Minibinder mutants against a cyanobacterial RecD2 OB-fold protein

The target was the ATP-dependent RecD2 DNA helicase OB-fold domain-containing protein from Cyanophyceae.

Target sequence: MSTPQSVTTQQVNATPQYETIAGVVERLTFHSEESGYTVARLTRPRTTDLTTIVGSFANIQPGQTLQLTGFWRDHPQHGPQFQVVNYLSLD

Starting binder sequence: QELSPEEARRILEEFAREVEERVRRRRGMTIRASIRPRRLRSGRVVYVVRFRAEGRSFEAIVDDVEAAFDELAANHGDEAIDQIVAALRR

Predicted complex (target, then binder):
Amino acid sequence: MSTPQSVTTQQVNATPQYETIAGVVERLTFHSEESGYTVARLTRPRTTDLTTIVGSFANIQPGQTLQLTGFWRDHPQHGPQFQVVNYLSLD
Amino acid sequence: QELSPEEARRILEEFAREVEERVRRRRGMTIRASIRPRRLRSGRVVYVVRFRAEGRSFEAIVDDVEAAFDELAANHGDEAIDQIVAALRR
């Protein structure tokens, strides 16, 4: 009996896994121009539901296209949210 | 297919009052909130909610009024409350 060729266990240790997503800002839930604190809804390719993003943005407005790096966070009441670590405007 | 301006303002007033109450109750700070519309270059209307205390202010832009109220009600609001309090205590 031989072990599958599924070769190496990927080492996912103590550090969070960051992902990159992109989309268009559909609506702002809350945005502070002073602090940058933002909760927004994003439209992404091949999704039907809006994605909630949370992070700090110097400038953000509906219609803006963003590339976001961050990680998913499960909210007890609102489901998954994307916590933004870095962003780039693709406009 | 969205809220009328009248409906949006009504919900946003309730949001503002809830923020004022929660800040008072849980942070010991008295603040006042006011709401004004802002028209974006696209023609879309958003709302500016201004929180004030002792000569300082903090403004937040709200486009999705129902979502803003839901976020406050669902304990995500504690993070927003912390942002407001931090800004107004400086």

The complexes described here were modeled rather than measured, and every binding outcome is a prediction drawn from them.

Mutant 1. Glutamine in place of Ile61 and leucine in place of Arg90 produced looser predicted binding than the starting binder, the first incumbent. Ile61, on the binder's third strand, had made a backbone hydrogen bond with target His31 and rested against His31 and Glu33, while Arg90 had no lasting target contact. The mutant could not be placed reliably on the target. Glutamine favors strands less than isoleucine does and may have loosened the pairing, though the mutations were not separated.

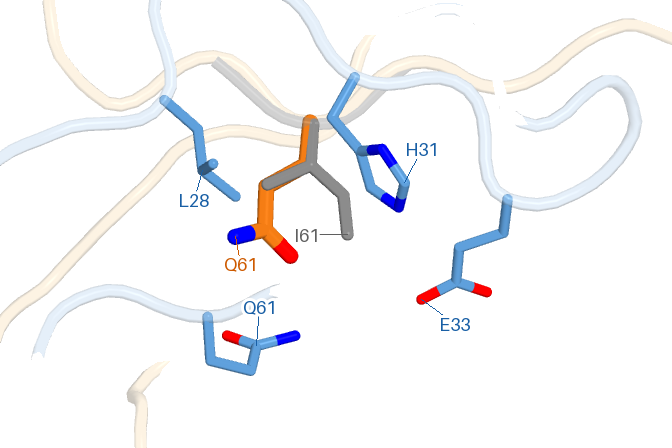
Glutamine (orange) in place of binder Ile61 (gray), with target residues including Leu28, His31 and Glu33 in blue. Throughout, dashed lines are the polar contacts of just the one model drawn; the text follows the consensus of the predictions, so the two can differ.

Mutant 2. In silico, glutamate in place of Asp63 and phenylalanine in place of Gln83 lowered affinity for the target. Binder Asp63, in a loop, had touched target Arg27 and Leu28 and hydrogen-bonded to the Leu28 backbone. Gln83, on the binder's third helix, had lain against target Tyr37. No dependable binding arrangement emerged, so it was unclear whether the longer acid or the bulky ring was responsible.

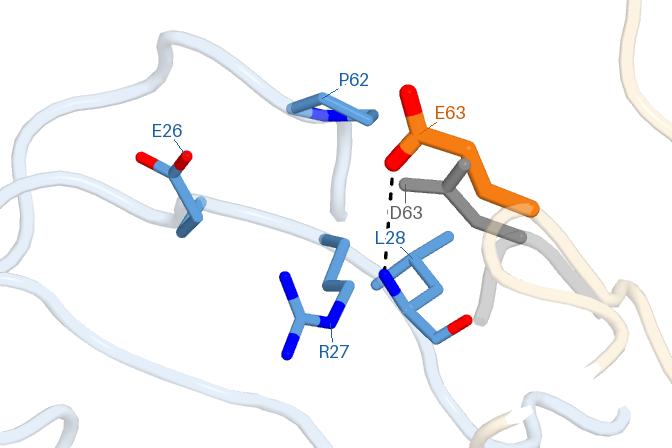
Glutamate in place of binder Asp63, near target Glu26, Arg27 and Leu28.

Mutant 3. With valine in place of Ile61 and glutamine in place of His76, the binder appeared to roughly match the incumbent in predicted affinity. Valine kept the branched, strand-favoring shape of isoleucine. Glutamine could in principle replace the hydrogen bonds from binder His76 to target His75 and Gln81. The modeled placement was uncertain, however, so neither idea could be checked, and the incumbent stayed.

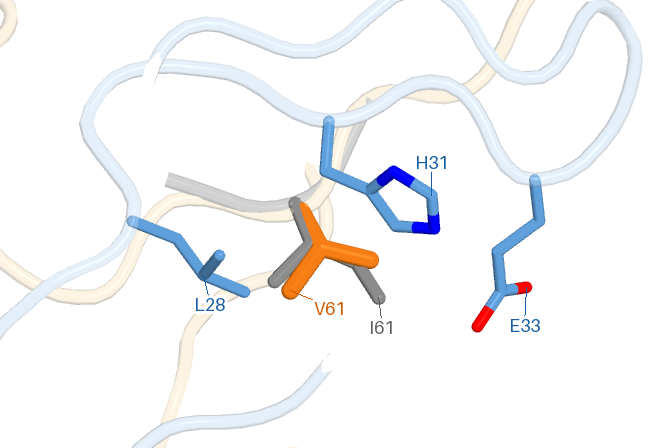
Valine in place of binder Ile61, near target Leu28, His31 and Glu33.

Mutant 4. Isoleucine in place of Asp64 and serine in place of Ala80 seemed to diminish computed affinity. Binder Asp64 had sat against target Arg27 and made a backbone hydrogen bond with Leu28, while Ala80 only grazed target Phe30 and Tyr37. The mutant found no convincing position. Removing an acid beside an arginine and putting a hydroxyl near aromatic rings were both plausible costs.

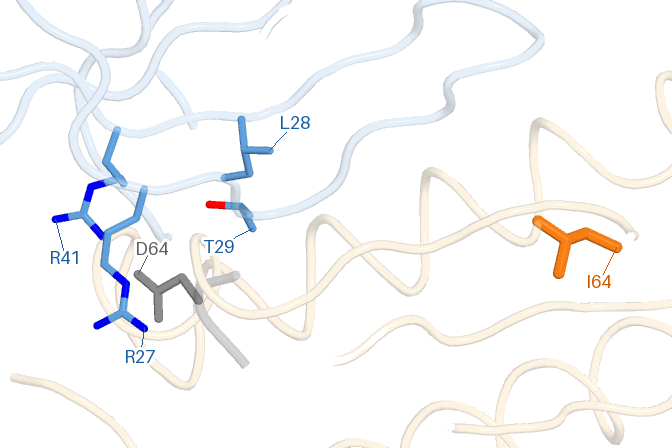
Isoleucine in place of binder Asp64, overlaid on the earlier design's pose near target Arg27, Leu28 and Thr29.

Mutant 5. Leucine in place of Arg44 and phenylalanine in place of Glu79 gave looser predicted binding than the incumbent. Arg44, on the binder's second strand, had hydrogen-bonded to the backbone of target Glu26 and touched Pro62. Binder Glu79 had just brushed target Tyr37. Leucine's side chain could not supply that hydrogen bond, but without a trustworthy model of the complex the phenylalanine was equally open to blame.

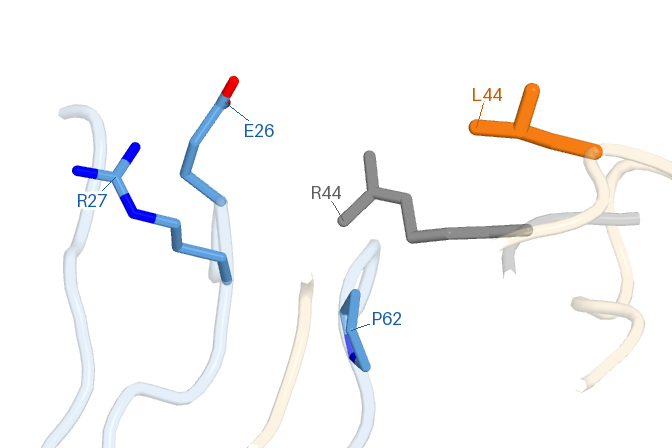
Leucine in place of binder Arg44, near target Glu26, Arg27 and Pro62.

Mutant 6. Histidine in place of Arg38 was expected to lower affinity for the target. Arg38, on the binder's first strand, had formed a salt bridge with Glu33 in a target loop. The mutant's placement was unresolved, but histidine is shorter and mostly uncharged, so loss of that bridge was the likely cause.

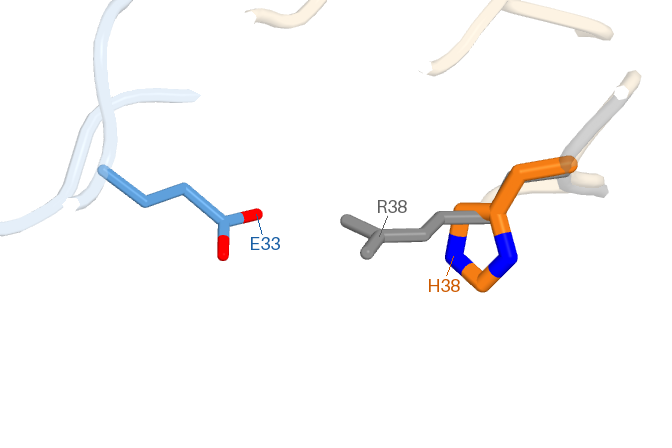
Histidine in place of binder Arg38, beside target Glu33.

Mutant 7. With only glutamate in place of Asp63, the binder was predicted to underperform the incumbent. It again lacked a well-defined position on the target. The charge was unchanged, so the extra length may have disturbed the fit at target Arg27 and Leu28 in this background. The loss in mutant 2 therefore did not require the phenylalanine.

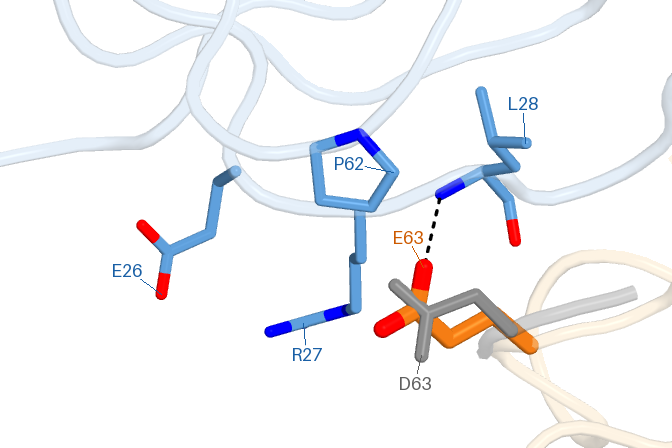
Glutamate in place of binder Asp63, with target Arg27, Leu28 and Pro62.

Mutant 8. Glutamate in place of Asp63, together with tyrosine in place of Glu71, seemed to enhance modeled affinity. Glu63 kept the aspartate's contacts. Glu71, on the binder's second helix, had touched target Thr29, whereas the tyrosine reached Val39 and hydrogen-bonded to Tyr37. Elsewhere, binder Glu2 lost its salt bridge with target Arg27, and binder Glu59 no longer sat near the like charge of target Glu33. Since Glu63 alone had fared worse, the gain pointed to the tyrosine, whose ring probably suited the nonpolar face of the target's sheet. This mutant became the incumbent.

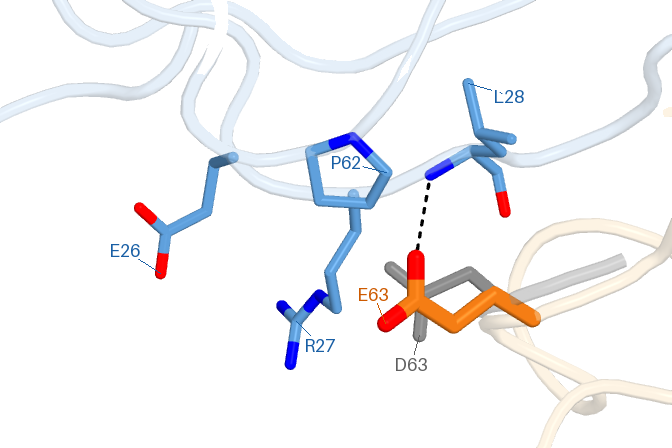
Glutamate in place of binder Asp63, shown with target Glu26, Arg27 and Leu28.

Mutant 9. Leucine in place of Ala80 produced much tighter predicted binding than the incumbent. The alanine, on the binder's third helix, had scarcely reached target Phe30 and Tyr37, but leucine settled against Phe30. Burying more of that aromatic ring evidently outweighed the loss of the hydrogen bond from binder His76 to target His75. A preference for nonpolar bulk here also fitted the serine in mutant 4. The leucine was carried forward.

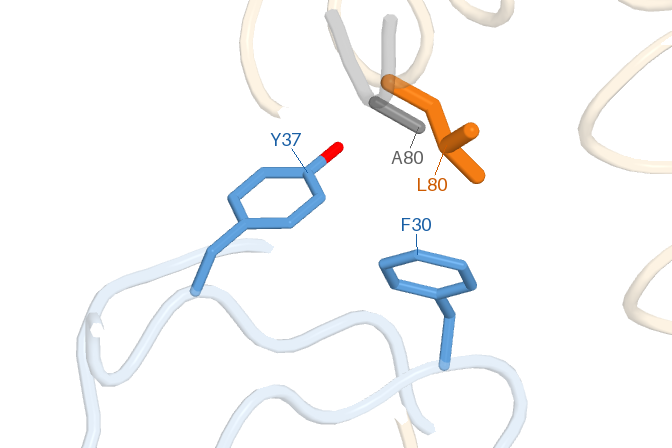
Leucine in place of binder Ala80, beside target Phe30 and Tyr37.

Mutant 10. In silico, histidine in place of Tyr71 lowered affinity sharply. In the incumbent, the tyrosine by now covered target Val39, Thr52 and Val54, and histidine retained only Val39. The smaller, more polar ring apparently left much of this patch uncovered, in keeping with the advantage of tyrosine over glutamate.

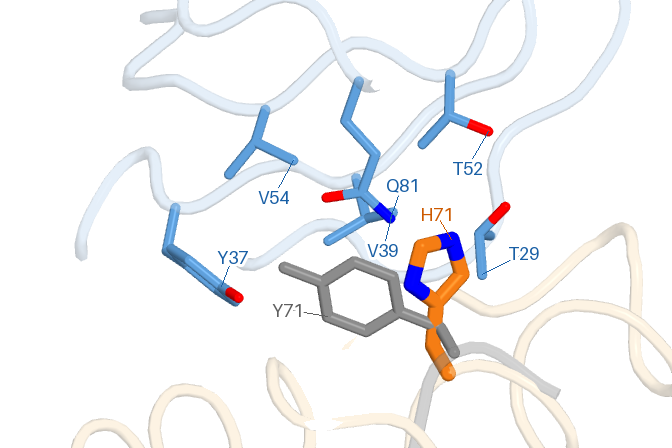
Histidine in place of binder Tyr71, near target Val39, Thr52 and Val54.

Mutant 11. With glutamine in place of Phe51 and serine in place of Ala67, the binder fell far short of the incumbent in predicted affinity. Phe51, on the binder's second strand, had leaned on target Phe30, and Ala67, on its second helix, on Thr29. The mutant could not be positioned with confidence. Both mutations made a nonpolar contact polar, and losing the phenylalanine may also have weakened the binder's core, but their effects could not be told apart.

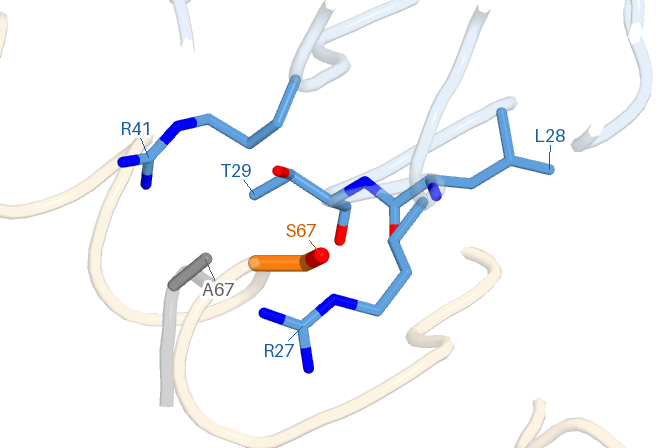
Serine in place of binder Ala67, overlaid on the earlier design's pose near target Arg27, Leu28 and Thr29.

Mutant 12. Isoleucine in place of Ala60 and methionine in place of Ala87 seemed to enhance computed affinity. Ile60, on the binder's third strand, met target Phe30 as the alanine had, but with more nonpolar surface. Met87 extended from the third helix to target Glu34, where the alanine had made no lasting contact. The interface also shifted, as binder Phe15 and Phe58 came away from Phe30. Binder Glu63 left target Arg27, paired its backbone with Thr29, and touched and hydrogen-bonded to His31. Either mutation might have driven the gain, and both passed into the new incumbent.

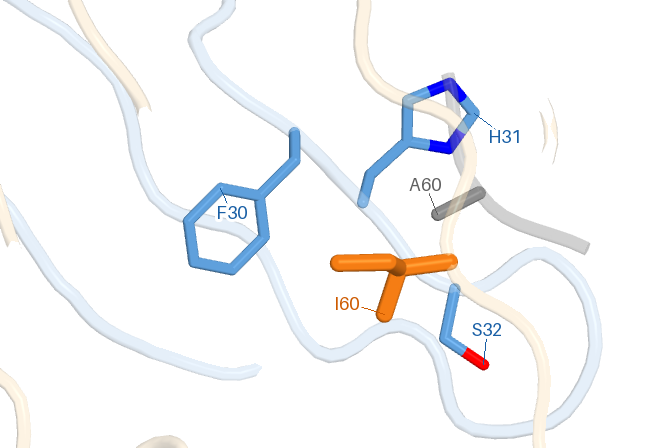
Isoleucine in place of binder Ala60, near target Phe30, His31 and Ser32.

Mutant 13. Lysine in place of Arg38 and arginine in place of Glu63 gave looser predicted binding than the incumbent. Lys38 only skimmed target Glu33, so the salt bridge was lost despite the retained charge. Arg63 kept the backbone bond with target Thr29 and the contacts with Leu28 and His31, but not the hydrogen bond to His31. Binder Ala68 newly touched target Phe30. Either polar loss could have mattered, and together with mutant 6 the result suggested that position 38 needed arginine's reach.

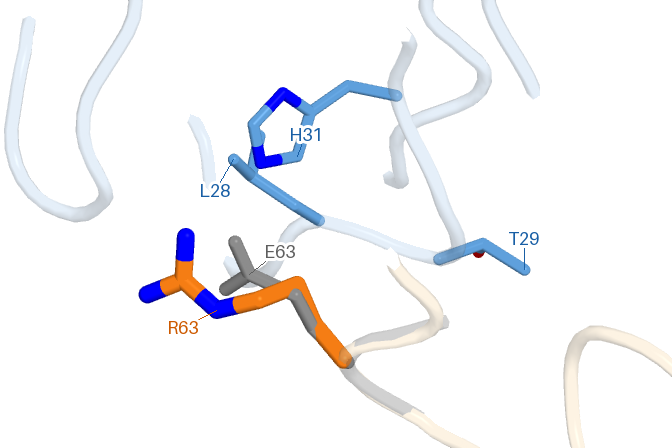
Arginine in place of binder Glu63, near target Leu28, Thr29 and His31.

Mutant 14. Methionine in place of His76 and threonine in place of Glu79 were expected to raise affinity for the target. In the incumbent, both original residues had hydrogen-bonded to target Gln81, and Glu79 had formed a salt bridge with Arg73. Met76 made no sustained target contact. Thr79 hydrogen-bonded to target Tyr37 and nestled against Tyr37, Val54 and Arg73. In addition, binder Tyr71 gained a hydrogen bond to target Gln81, binder Gln83 gained one to Ser35, and binder Ala68 met Phe30. A closer fit may have repaid the lost salt bridge, though neither mutation was tested alone. This mutant became the incumbent.

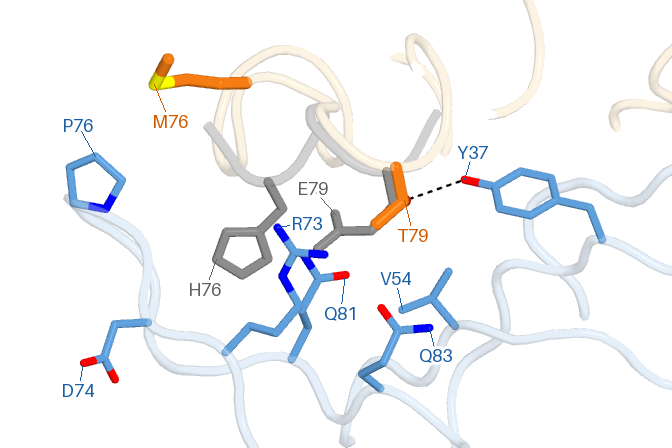
Threonine in place of binder Glu79 and methionine in place of His76, near target Tyr37, Val54, Arg73 and Gln81.

Mutant 15. With lysine in place of Val62, the binder appeared to badly underperform the incumbent in predicted affinity. Val62, on the binder's third strand, had pressed against target Phe30. No credible complex was obtained, probably because a long, charged side chain could not be buried among the nonpolar residues around that ring.

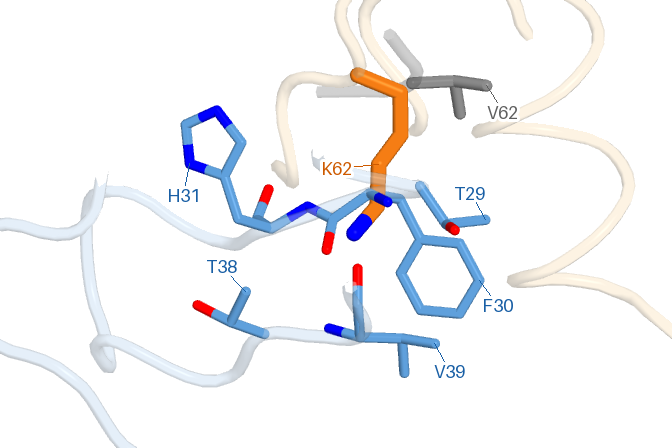
Lysine in place of binder Val62, overlaid on the earlier design's pose near target Thr29, Phe30 and His31.

Mutant 16. Valine in place of Glu63 seemed to diminish modeled affinity. Valine kept the contact with target Leu28 and the backbone bond with Thr29, but neither touched nor hydrogen-bonded to His31. Binder Ile61 also lost its packing against His31, while binder Asn75 gained a contact with target His75. As with arginine at position 63, the drop coincided with losing the hydrogen bond to His31, which suggested that glutamate had become useful in the shifted interface.

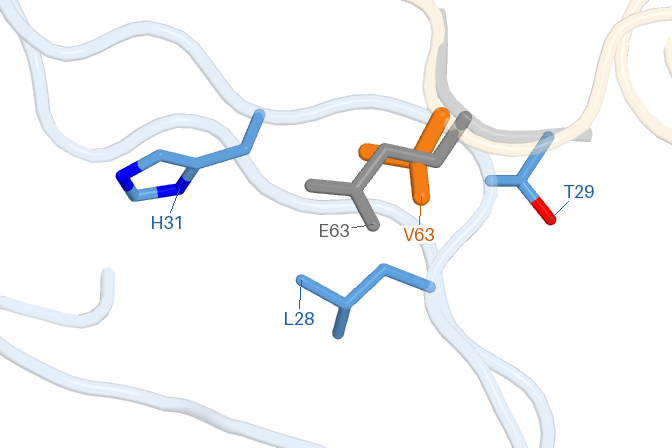
Valine in place of binder Glu63, near target Leu28, Thr29 and His31.

Mutant 17. Leucine in place of Arg24 and leucine in place of Met29 produced looser predicted binding than the incumbent. These positions, in the binder's first helix and a loop, had no persistent target contact before or after. Binder Tyr71 traded its hydrogen bond to target Gln81 for contact with Val54, which binder Thr79 lost. The contacts did not explain how such distant mutations acted.

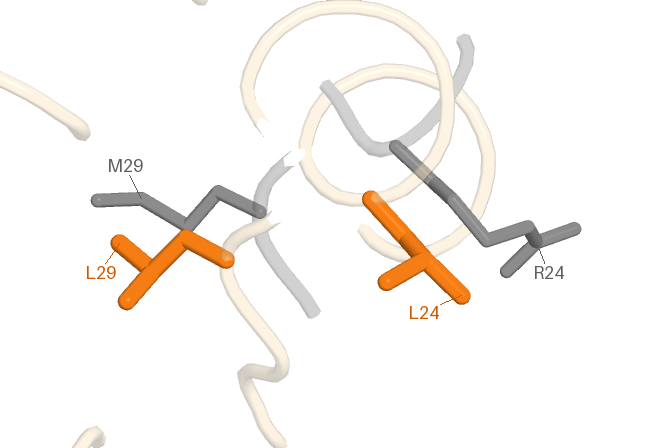
Leucines in place of binder Arg24 and Met29, with no target residue near enough to be drawn.

Mutant 14 was the best design overall, with a confidently modeled interface and far better predicted binding than the starting binder. It carried the new residues Ile60, Glu63, Tyr71, Met76, Thr79, Leu80 and Met87.

Final binder sequence: QELSPEEARRILEEFAREVEERVRRRRGMTIRASIRPRRLRSGRVVYVVRFRAEGRSFEIIVEDVEAAFDYLAANMGDTLIDQIVAMLRR

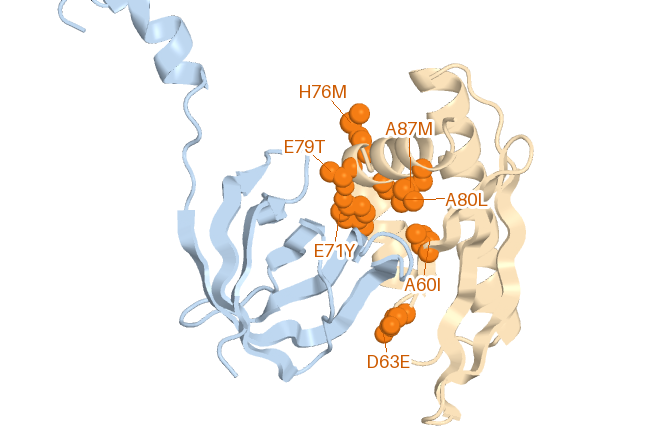
The whole final complex, with the target pale blue, the binder pale orange and the side chains that differ from the start as orange spheres.

The predictions favored a binder that enclosed target Phe30 in nonpolar side chains, here Ile60, Val62, Ala68, Tyr71 and Leu80. Leucine at position 80 gave the clearest single gain, and position 71 preferred a large aromatic residue able to reach target Val39 and Thr52. Alongside this patch, the backbone of binder Ile61, Glu63 and Asp64 paired with target His31 and Thr29. Around the edge, the models favored arginine at 38 for target Glu33 and, once the interface had shifted, glutamate at 63 for His31. The best design also set Asp64 against target Arg27, a compact Thr79 against Tyr37, and Gln83 and Met87 against the loop holding Glu34 and Ser35, although none of these was tested alone. The predictions argued against charged or polar replacements for the nonpolar residues around Phe30, a smaller ring at 71, a shorter side chain at 38, and giving up the hydrogen bond from position 63 to His31.